The target is a PDEase domain-containing protein from Bilateria.

Target sequence: MSKHMNLLADLKTMVETKKVAGSGMVLLDNYTERIQVLQNMVHCADLSNPTKPLNIYKQWVDLIMEEFFQQGDKERSQGMDISPMCDRHTATIEKSQVGFIDYIVHPLWETWGDLVHPDAQDILDTLEENRDWYQNMIPISPSSSRQNVSEDSGKEPIKFQVTLEEPEEGEDYEEEEETL

Starting minibinder, the first reference: EIRELIELIAEADDDDLRDVFFEIFERLADSGDSGTFSKFMRAAEEFLKNGDLPEKARDRLEILLFILFFFQRHQ

Predicted starting complex, target first:
Amino acid sequence: MSKHMNLLADLKTMVETKKVAGSGMVLLDNYTERIQVLQNMVHCADLSNPTKPLNIYKQWVDLIMEEFFQQGDKERSQGMDISPMCDRHTATIEKSQVGFIDYIVHPLWETWGDLVHPDAQDILDTLEENRDWYQNMIPISPSSSRQNVSEDSGKEPIKFQVTLEEPEEGEDYEEEEETL
Amino acid sequence: EIRELIELIAEADDDDLRDVFFEIFERLADSGDSGTFSKFMRAAEEFLKNGDLPEKARDRLEILLFILFFFQRHQ
């Protein structure tokens, strides 16, 4: 967390300097600015999974949540209190991803996008589409008053499943992990 | 107080929530110790166990906890 906050603050300062200069000139002749740019490039890469094609992003979310759930399963088997977000029976994955994007990933990538505009625009567009997909997947069954009545009655889920078969490429790798 | 920060999450308008989360993230980053982080997670868990939280507040706390847990494990 502290590294994220520090890197984002440095990046915001560079963007403000670019705005004051009135151009896109990040003056990489300053050693400190070069290091901060490189550090934020690595940090953006570390937080890039929500910016990937949805099928790849979904696979990453499944892996992350399974790590959390394995911890919660171990805690349950030891009679311990289960850590927050580690209970596979109560975790709210979709809401968590929307929040992760809104409060962590999108602020970083938007700031990076301001620095390198327009070079990151396609990435930002994909991030926003993925955020909206998870937003639409949030379960509303606990609040039965909002049953998606319009979706049930005439809306069929059409309809582009153009490449959905290929998200299963991870099956080979899944067998290699079966021993966990 | 950590409970006061959690209650502020529940009461903030949607427009203000981003600033509240940022304030919390800065305070946790400045403290730099895992003890403060663990106290915050426990306090949020206690509030989640309380059945009289509005759904909006519950959702916000779960988002916060995912973010904090992710950075604890994957930074």

All structures and binding effects described here are predicted by computer, not measured in a laboratory.

What's the binding verdict on p.Ile63Val/p.Phe70Asn? Both sit in binder helix 4, where Ile63 rests against target Gly99 and Tyr103, and Phe70 against target Leu47, Trp60 and Phe100.

Prediction: Unfavorable, with much weaker binding. The binder cannot be placed reliably, so its new contacts are unknown. Losing hydrophobic bulk at two nonpolar sites is a likely cause, though neither substitution is tested alone.

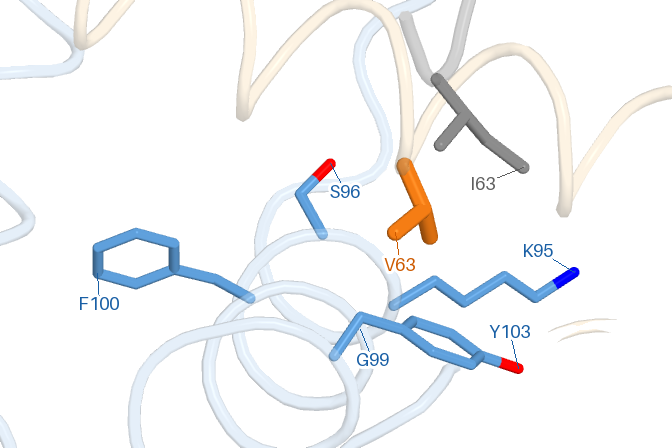
The p.Ile63Val site beside target Gly99, Phe100 and Tyr103, with the old side chain gray, the new one orange and target residues blue. These views use one predicted model apiece and draw its polar contacts as dashes; only those that persist from model to model count as bonds in the text.

How does predicted affinity change with p.Phe21Ile/p.Leu68His? Binder Phe21, in helix 2, contacts target Tyr103, while Leu68, in helix 4, grazes target Met1.

Prediction: Affinity falls. Neither new residue holds a steady contact, and binder Phe25 loses target Ile104. The nonpolar packing may loosen, but the two effects cannot be separated.

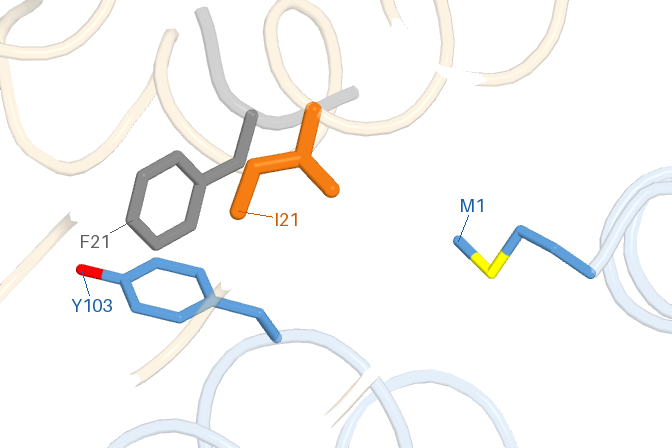
The p.Phe21Ile site with target Met1 and Tyr103.

Is p.Glu62Ile an improvement over the reference? Binder Glu62, in helix 4, lies against target Met85 and hydrogen-bonds to target Thr92.

Prediction: No, it is a step backward. Isoleucine only brushes target Thr92 and Ser96. Its branched, nonpolar side chain probably suits this partly polar spot less well than flexible glutamate.

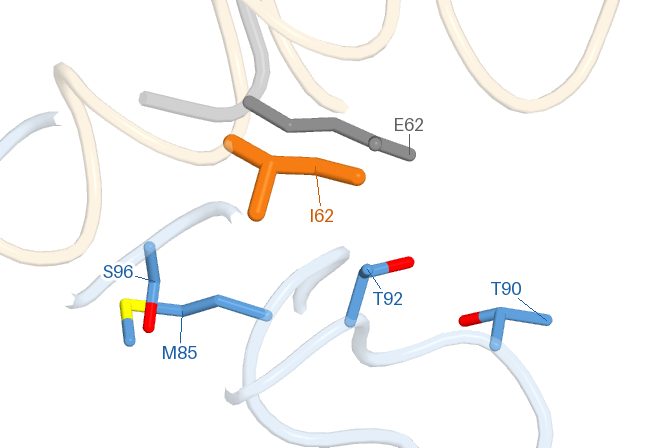
The p.Glu62Ile site with target Met85, Thr92 and Ser96.

Does p.Phe25Trp bring stronger predicted binding? Binder Phe25, in helix 2, nestles among target Met1, Met5 and Ile104.

Prediction: No, binding weakens. Tryptophan keeps both methionines but trades target Ile104 for His4, and binder Ala29 loses target Ser2. The larger ring may nudge helix 2 out of position.

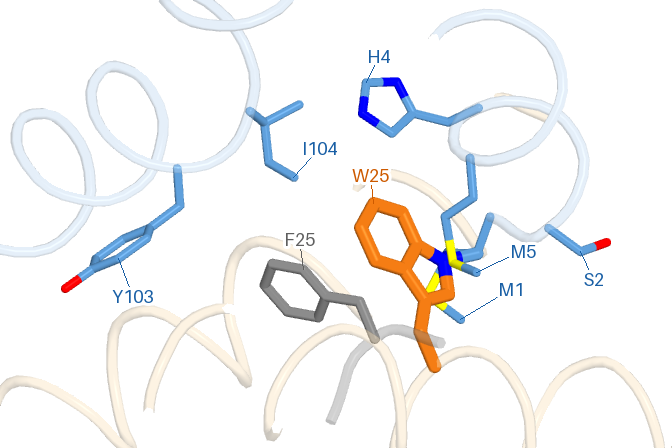
The p.Phe25Trp site with target Met1, His4, Met5 and Ile104.

What's the call on p.Phe21Ile/p.Phe25Ile: keep, cut or indifferent? In binder helix 2, Phe21 meets target Tyr103, and Phe25 meets target Met1, Met5 and Ile104.

Prediction: Cut, as binding worsens. Binder Ile21 retains the tyrosine and Ile25 the methionines, but Ile25 misses target Ile104. Shorter reach may be responsible, although this trial isolates neither substitution.

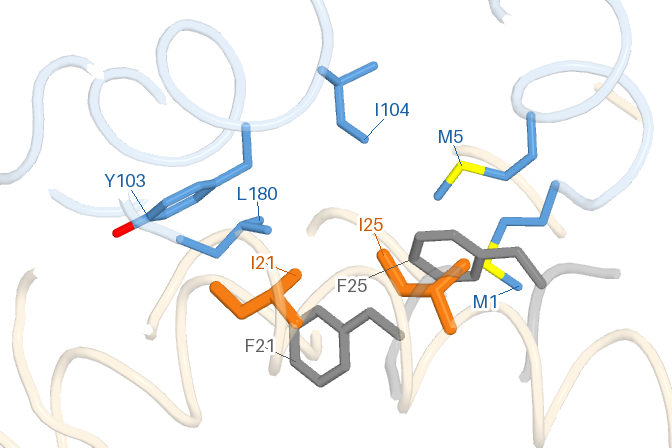
The p.Phe21Ile/p.Phe25Ile sites with target Met1, Met5, Tyr103 and Ile104.

Does p.Phe70Tyr cost anything in predicted binding? Binder Phe70, in helix 4, sits against target Leu47, Trp60 and Phe100.

Prediction: No, it gains binding and becomes the reference. Tyrosine keeps the same partners, with no hydrogen bond evident for its hydroxyl. Elsewhere, binder Phe25 reaches target Tyr103, binder Phe37 reaches target Met1, and the backbone of binder Ala29 hydrogen-bonds to target Ser2. The gain may come from better seating of the whole binder.

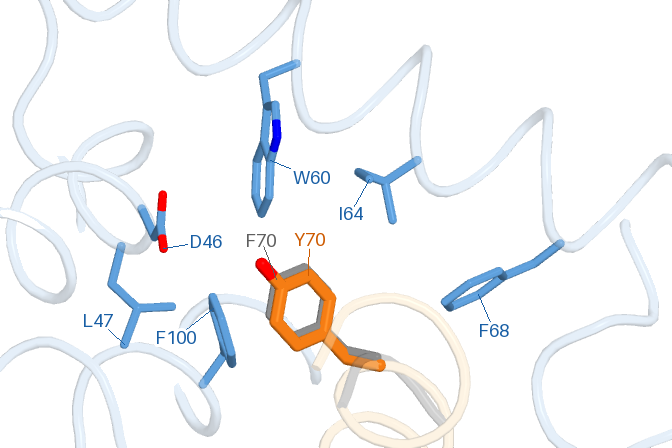
The p.Phe70Tyr site with target Leu47, Trp60 and Phe100.

What's the verdict on p.Leu65Ile? Binder Leu65, in helix 4, leans on Pro84 in a target loop.

Prediction: Indifferent, with no real change in binding, so the reference stays. Isoleucine touches target Pro84 and Met85, while binder Phe37 loses target Met1. These similarly sized hydrophobic side chains seem interchangeable here.

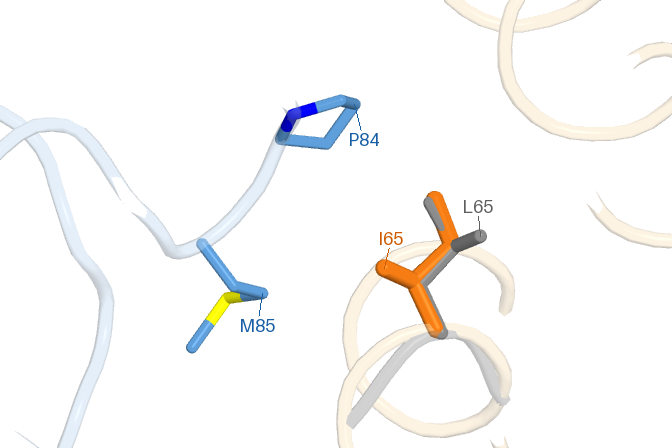
The p.Leu65Ile site with target Pro84 and Met85, the old binder overlaid on the new pose.

What happens to predicted affinity with p.Glu45Asp/p.Arg73His? Binder Glu45, in helix 3, contacts target Pro84. Binder Arg73, in helix 4, lies along target Phe68, forms a salt bridge with target Glu67 and hydrogen-bonds to target Gln71.

Prediction: Affinity falls sharply. Aspartate keeps the proline, histidine keeps only the phenylalanine, and binder Phe25 and Ala29 lose contacts. Shortening both side chains may shift the binder, but neither can be blamed alone.

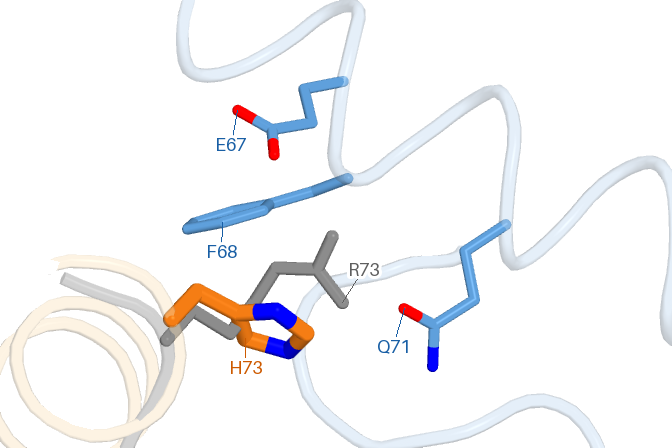
The p.Arg73His site with target Glu67, Phe68 and Gln71.

Does p.Arg18Leu improve on the reference? Binder Arg18, in helix 2, rests on target Tyr103.

Prediction: No, it is a large step backward. Leucine still touches that tyrosine, but binder Phe25 loses target Tyr103 and Ile104, and binder Ala29 loses its hydrogen bond. Binder Glu45 also approaches the like-charged target Asp81. Arginine's length or charge may help position the binder.

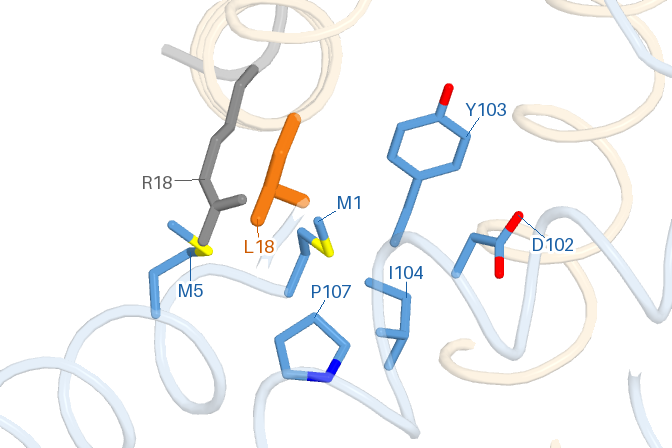
The p.Arg18Leu site with target Asp102, Tyr103 and Ile104.

Is stronger binding expected from p.Ile63Asn/p.Phe71Val? In binder helix 4, Ile63 covers target Gly99 and Tyr103, and Phe71 contacts target Met1, His4 and Ile104.

Prediction: No, binding weakens greatly, and no trustworthy bound arrangement emerges. Adding polarity at one hydrophobic site while shrinking another probably undermines the core of the interface, with each substitution's share unknown.

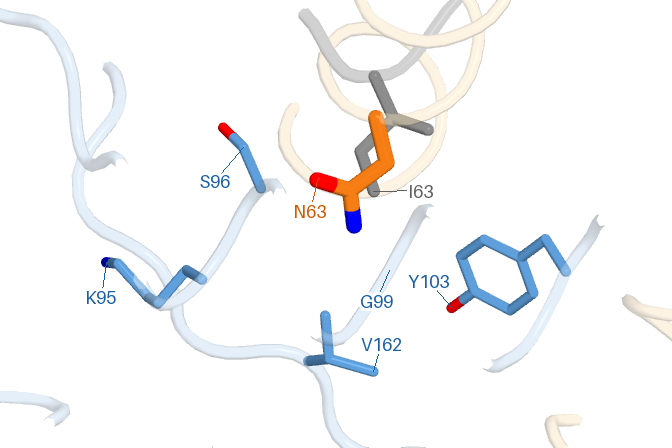
The p.Ile63Asn site with target Lys95, Gly99 and Tyr103.

Keep, cut or indifferent for p.Asp15Glu/p.Phe69Arg? Binder Asp15, in helix 2, has no lasting target partner, while Phe69, in helix 4, touches target Phe68 and Cys86.

Prediction: Keep, as binding improves, and both substitutions join the reference. Binder Arg69 preserves those contacts and hydrogen-bonds to the backbone of target Pro84, while binder Glu15 remains unengaged. Arginine's nonpolar stem and polar tip plausibly suit this loop edge, though a contribution from Glu15 cannot be excluded.

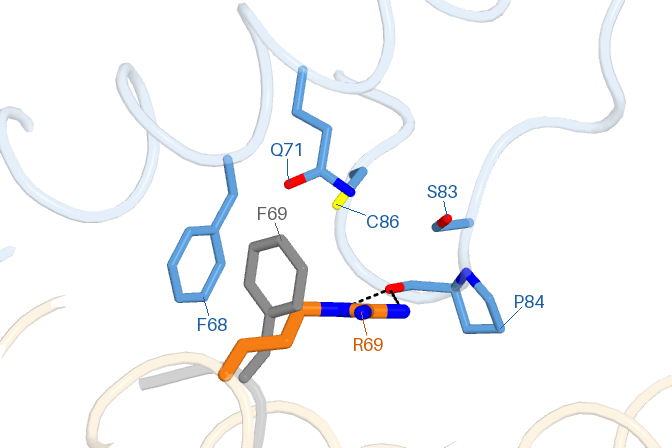
The p.Phe69Arg site with target Phe68, Pro84 and Cys86.

Is there a predicted binding cost to p.Phe21Ile/p.Arg73His? Binder Phe21, in helix 2, contacts target Tyr103, and Arg73, in helix 4, engages target Glu67, Phe68 and Gln71.

Prediction: No, binding strengthens, and this pair enters the reference. Isoleucine keeps target Tyr103, and histidine keeps only target Phe68. Binder Glu26 gains target Met5 and binder Phe37 gains target Met1 and Ser2, while binder Leu17 and Phe25 lose contacts. These exchanges do not clearly explain the gain. Both substitutions appear in earlier losing pairs, so their companions or the surrounding sequence probably matter.

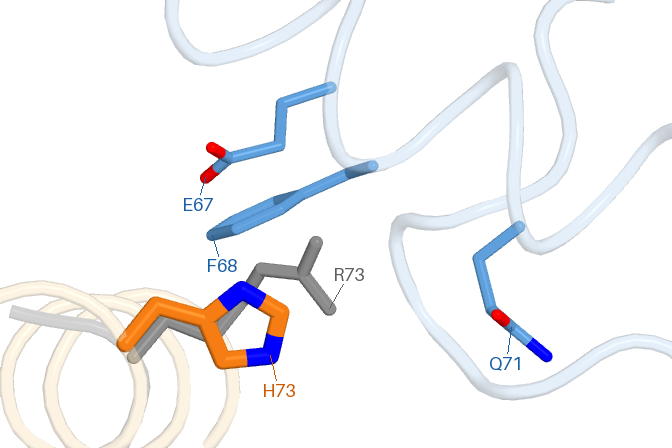
The p.Arg73His site with target Glu67, Phe68 and Gln71.

How does predicted affinity respond to p.Glu26Gly/p.Ala57Val? Binder Glu26, in helix 2, touches target Met5, and Ala57, in helix 4, makes no consistent target contact.

Prediction: Affinity holds steady, and the reference is unchanged. Glycine only skims the methionine, and valine finds no stable partner. Both positions appear peripheral, though new contacts from binder Leu17 and Phe22 could offset a loss.

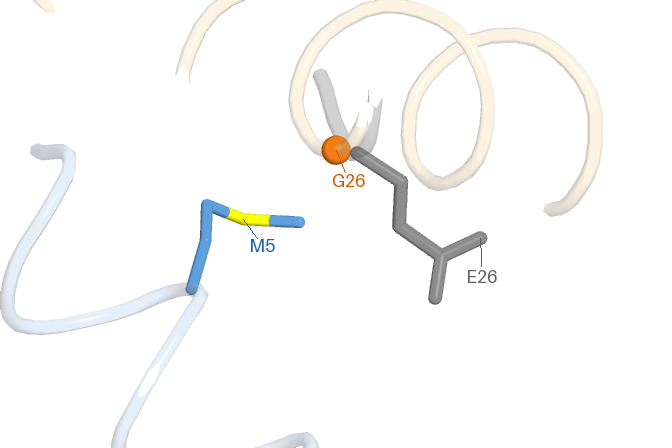
The p.Glu26Gly site with target Met5.

Is p.Phe22Ile better than the reference? Binder Phe22, in helix 2, lies against target Met5 and Leu8.

Prediction: No, it is a major setback. Isoleucine contacts target Pro107 instead. Salt bridges form elsewhere, but binder Phe71 loses target Leu47 and binder His74 loses its hydrogen bond to target Glu67. The ring probably anchors helix 2 to the target's first helix.

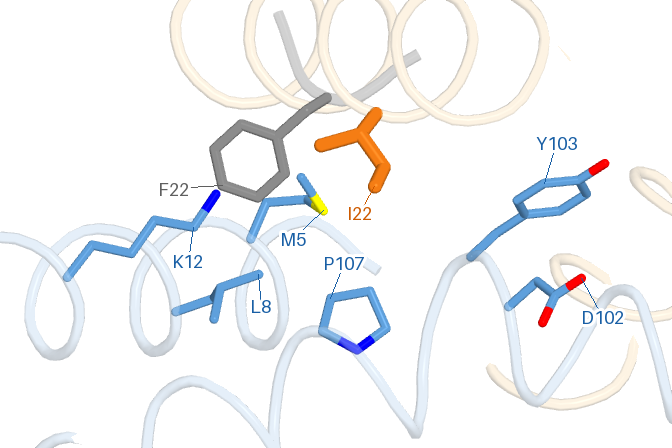
The p.Phe22Ile site with target Met5, Leu8 and Pro107.

Does p.Tyr70Glu/p.His74Arg strengthen modelled binding? In binder helix 4, Tyr70 contacts target Trp60, Ile64 and Phe100, while His74 touches target Ile64 and hydrogen-bonds to target Glu67.

Prediction: No, binding is far weaker. Glutamate remains against target Trp60 and Phe100, arginine hydrogen-bonds to the backbone of target Asp46, and neither holds target Ile64. Placing a charge among aromatic rings is probably costly, although either substitution may contribute.

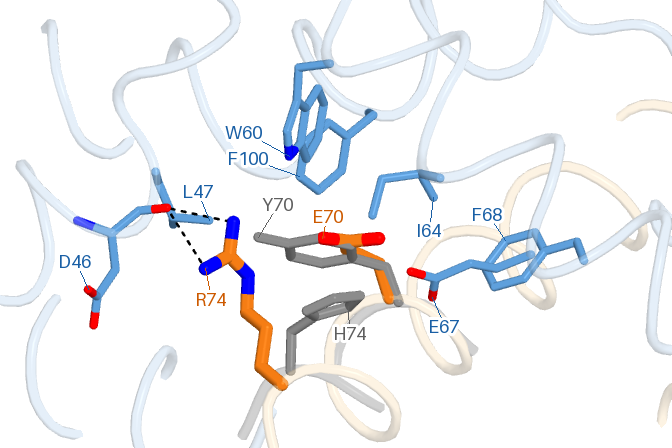
The p.Tyr70Glu/p.His74Arg sites with target Asp46, Trp60, Ile64, Glu67 and Phe100.

What's the call on p.Glu62Ile in the current reference: keep, cut or indifferent? Binder Glu62, in helix 4, now rests only on target Met85.

Prediction: Cut, as binding worsens greatly. Isoleucine keeps that contact, but binder Leu68 loses target Met1 and binder Phe71 loses target Leu47. With no hydrogen bond to lose here, the repeated decline suggests that isoleucine disturbs how helix 4 sits.

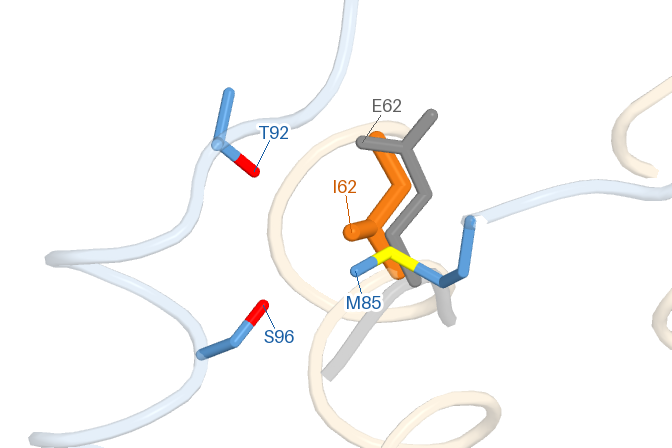
The p.Glu62Ile site with target Met85, Thr92 and Ser96.

Which design is best overall?

Prediction: The one carrying p.Asp15Glu/p.Phe21Ile/p.Phe69Arg/p.Phe70Tyr/p.Arg73His, which has a confidently modelled interface and is expected to bind far better than the starting design.

Final sequence: EIRELIELIAEADDEDLRDVIFEIFERLADSGDSGTFSKFMRAAEEFLKNGDLPEKARDRLEILLFILRYFQHHQ

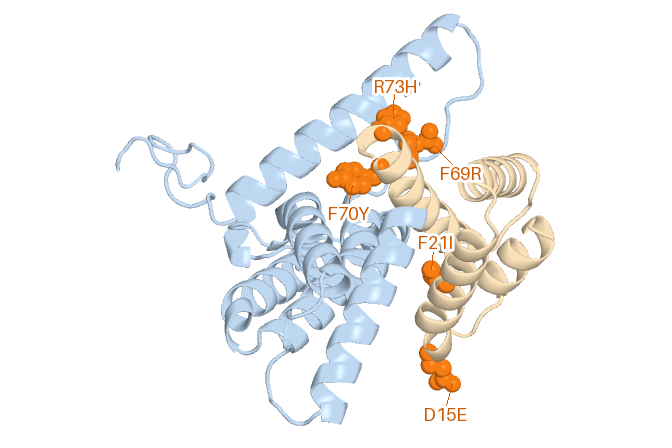
The whole final complex, with the target pale blue, the binder pale orange and side chains that differ from the start as orange spheres.

What does this target want from a binder?

The predictions favor a hydrophobic core on binder helix 4: isoleucine at 63 and 67, and aromatic rings at 66, 70 and 71, facing the surface around target Trp60, Phe100, Tyr103 and Ile104. Tyrosine is preferred to phenylalanine at 70, while the case for 66 and 67 rests on contacts alone. On binder helix 2, they favor Phe22 and Phe25 against the target's first helix, and Arg18, which forms a salt bridge with target Asp102 in the final model. Beside the target's Pro84 loop, they favor long side chains with polar tips: binder Glu62 and, tested only alongside Glu15, Arg69.

Binder positions 26, 57 and 65 tolerate the substitutions tried, while Ile21 and His73 are favored only as a pair in the background tested. The predictions argue against isoleucine at 22 or 62, leucine at 18 and tryptophan at 25. Paired trials also caution against shrinking the side chains at 25, 45, 63 or 71, and against putting asparagine or a charge into the hydrophobic core.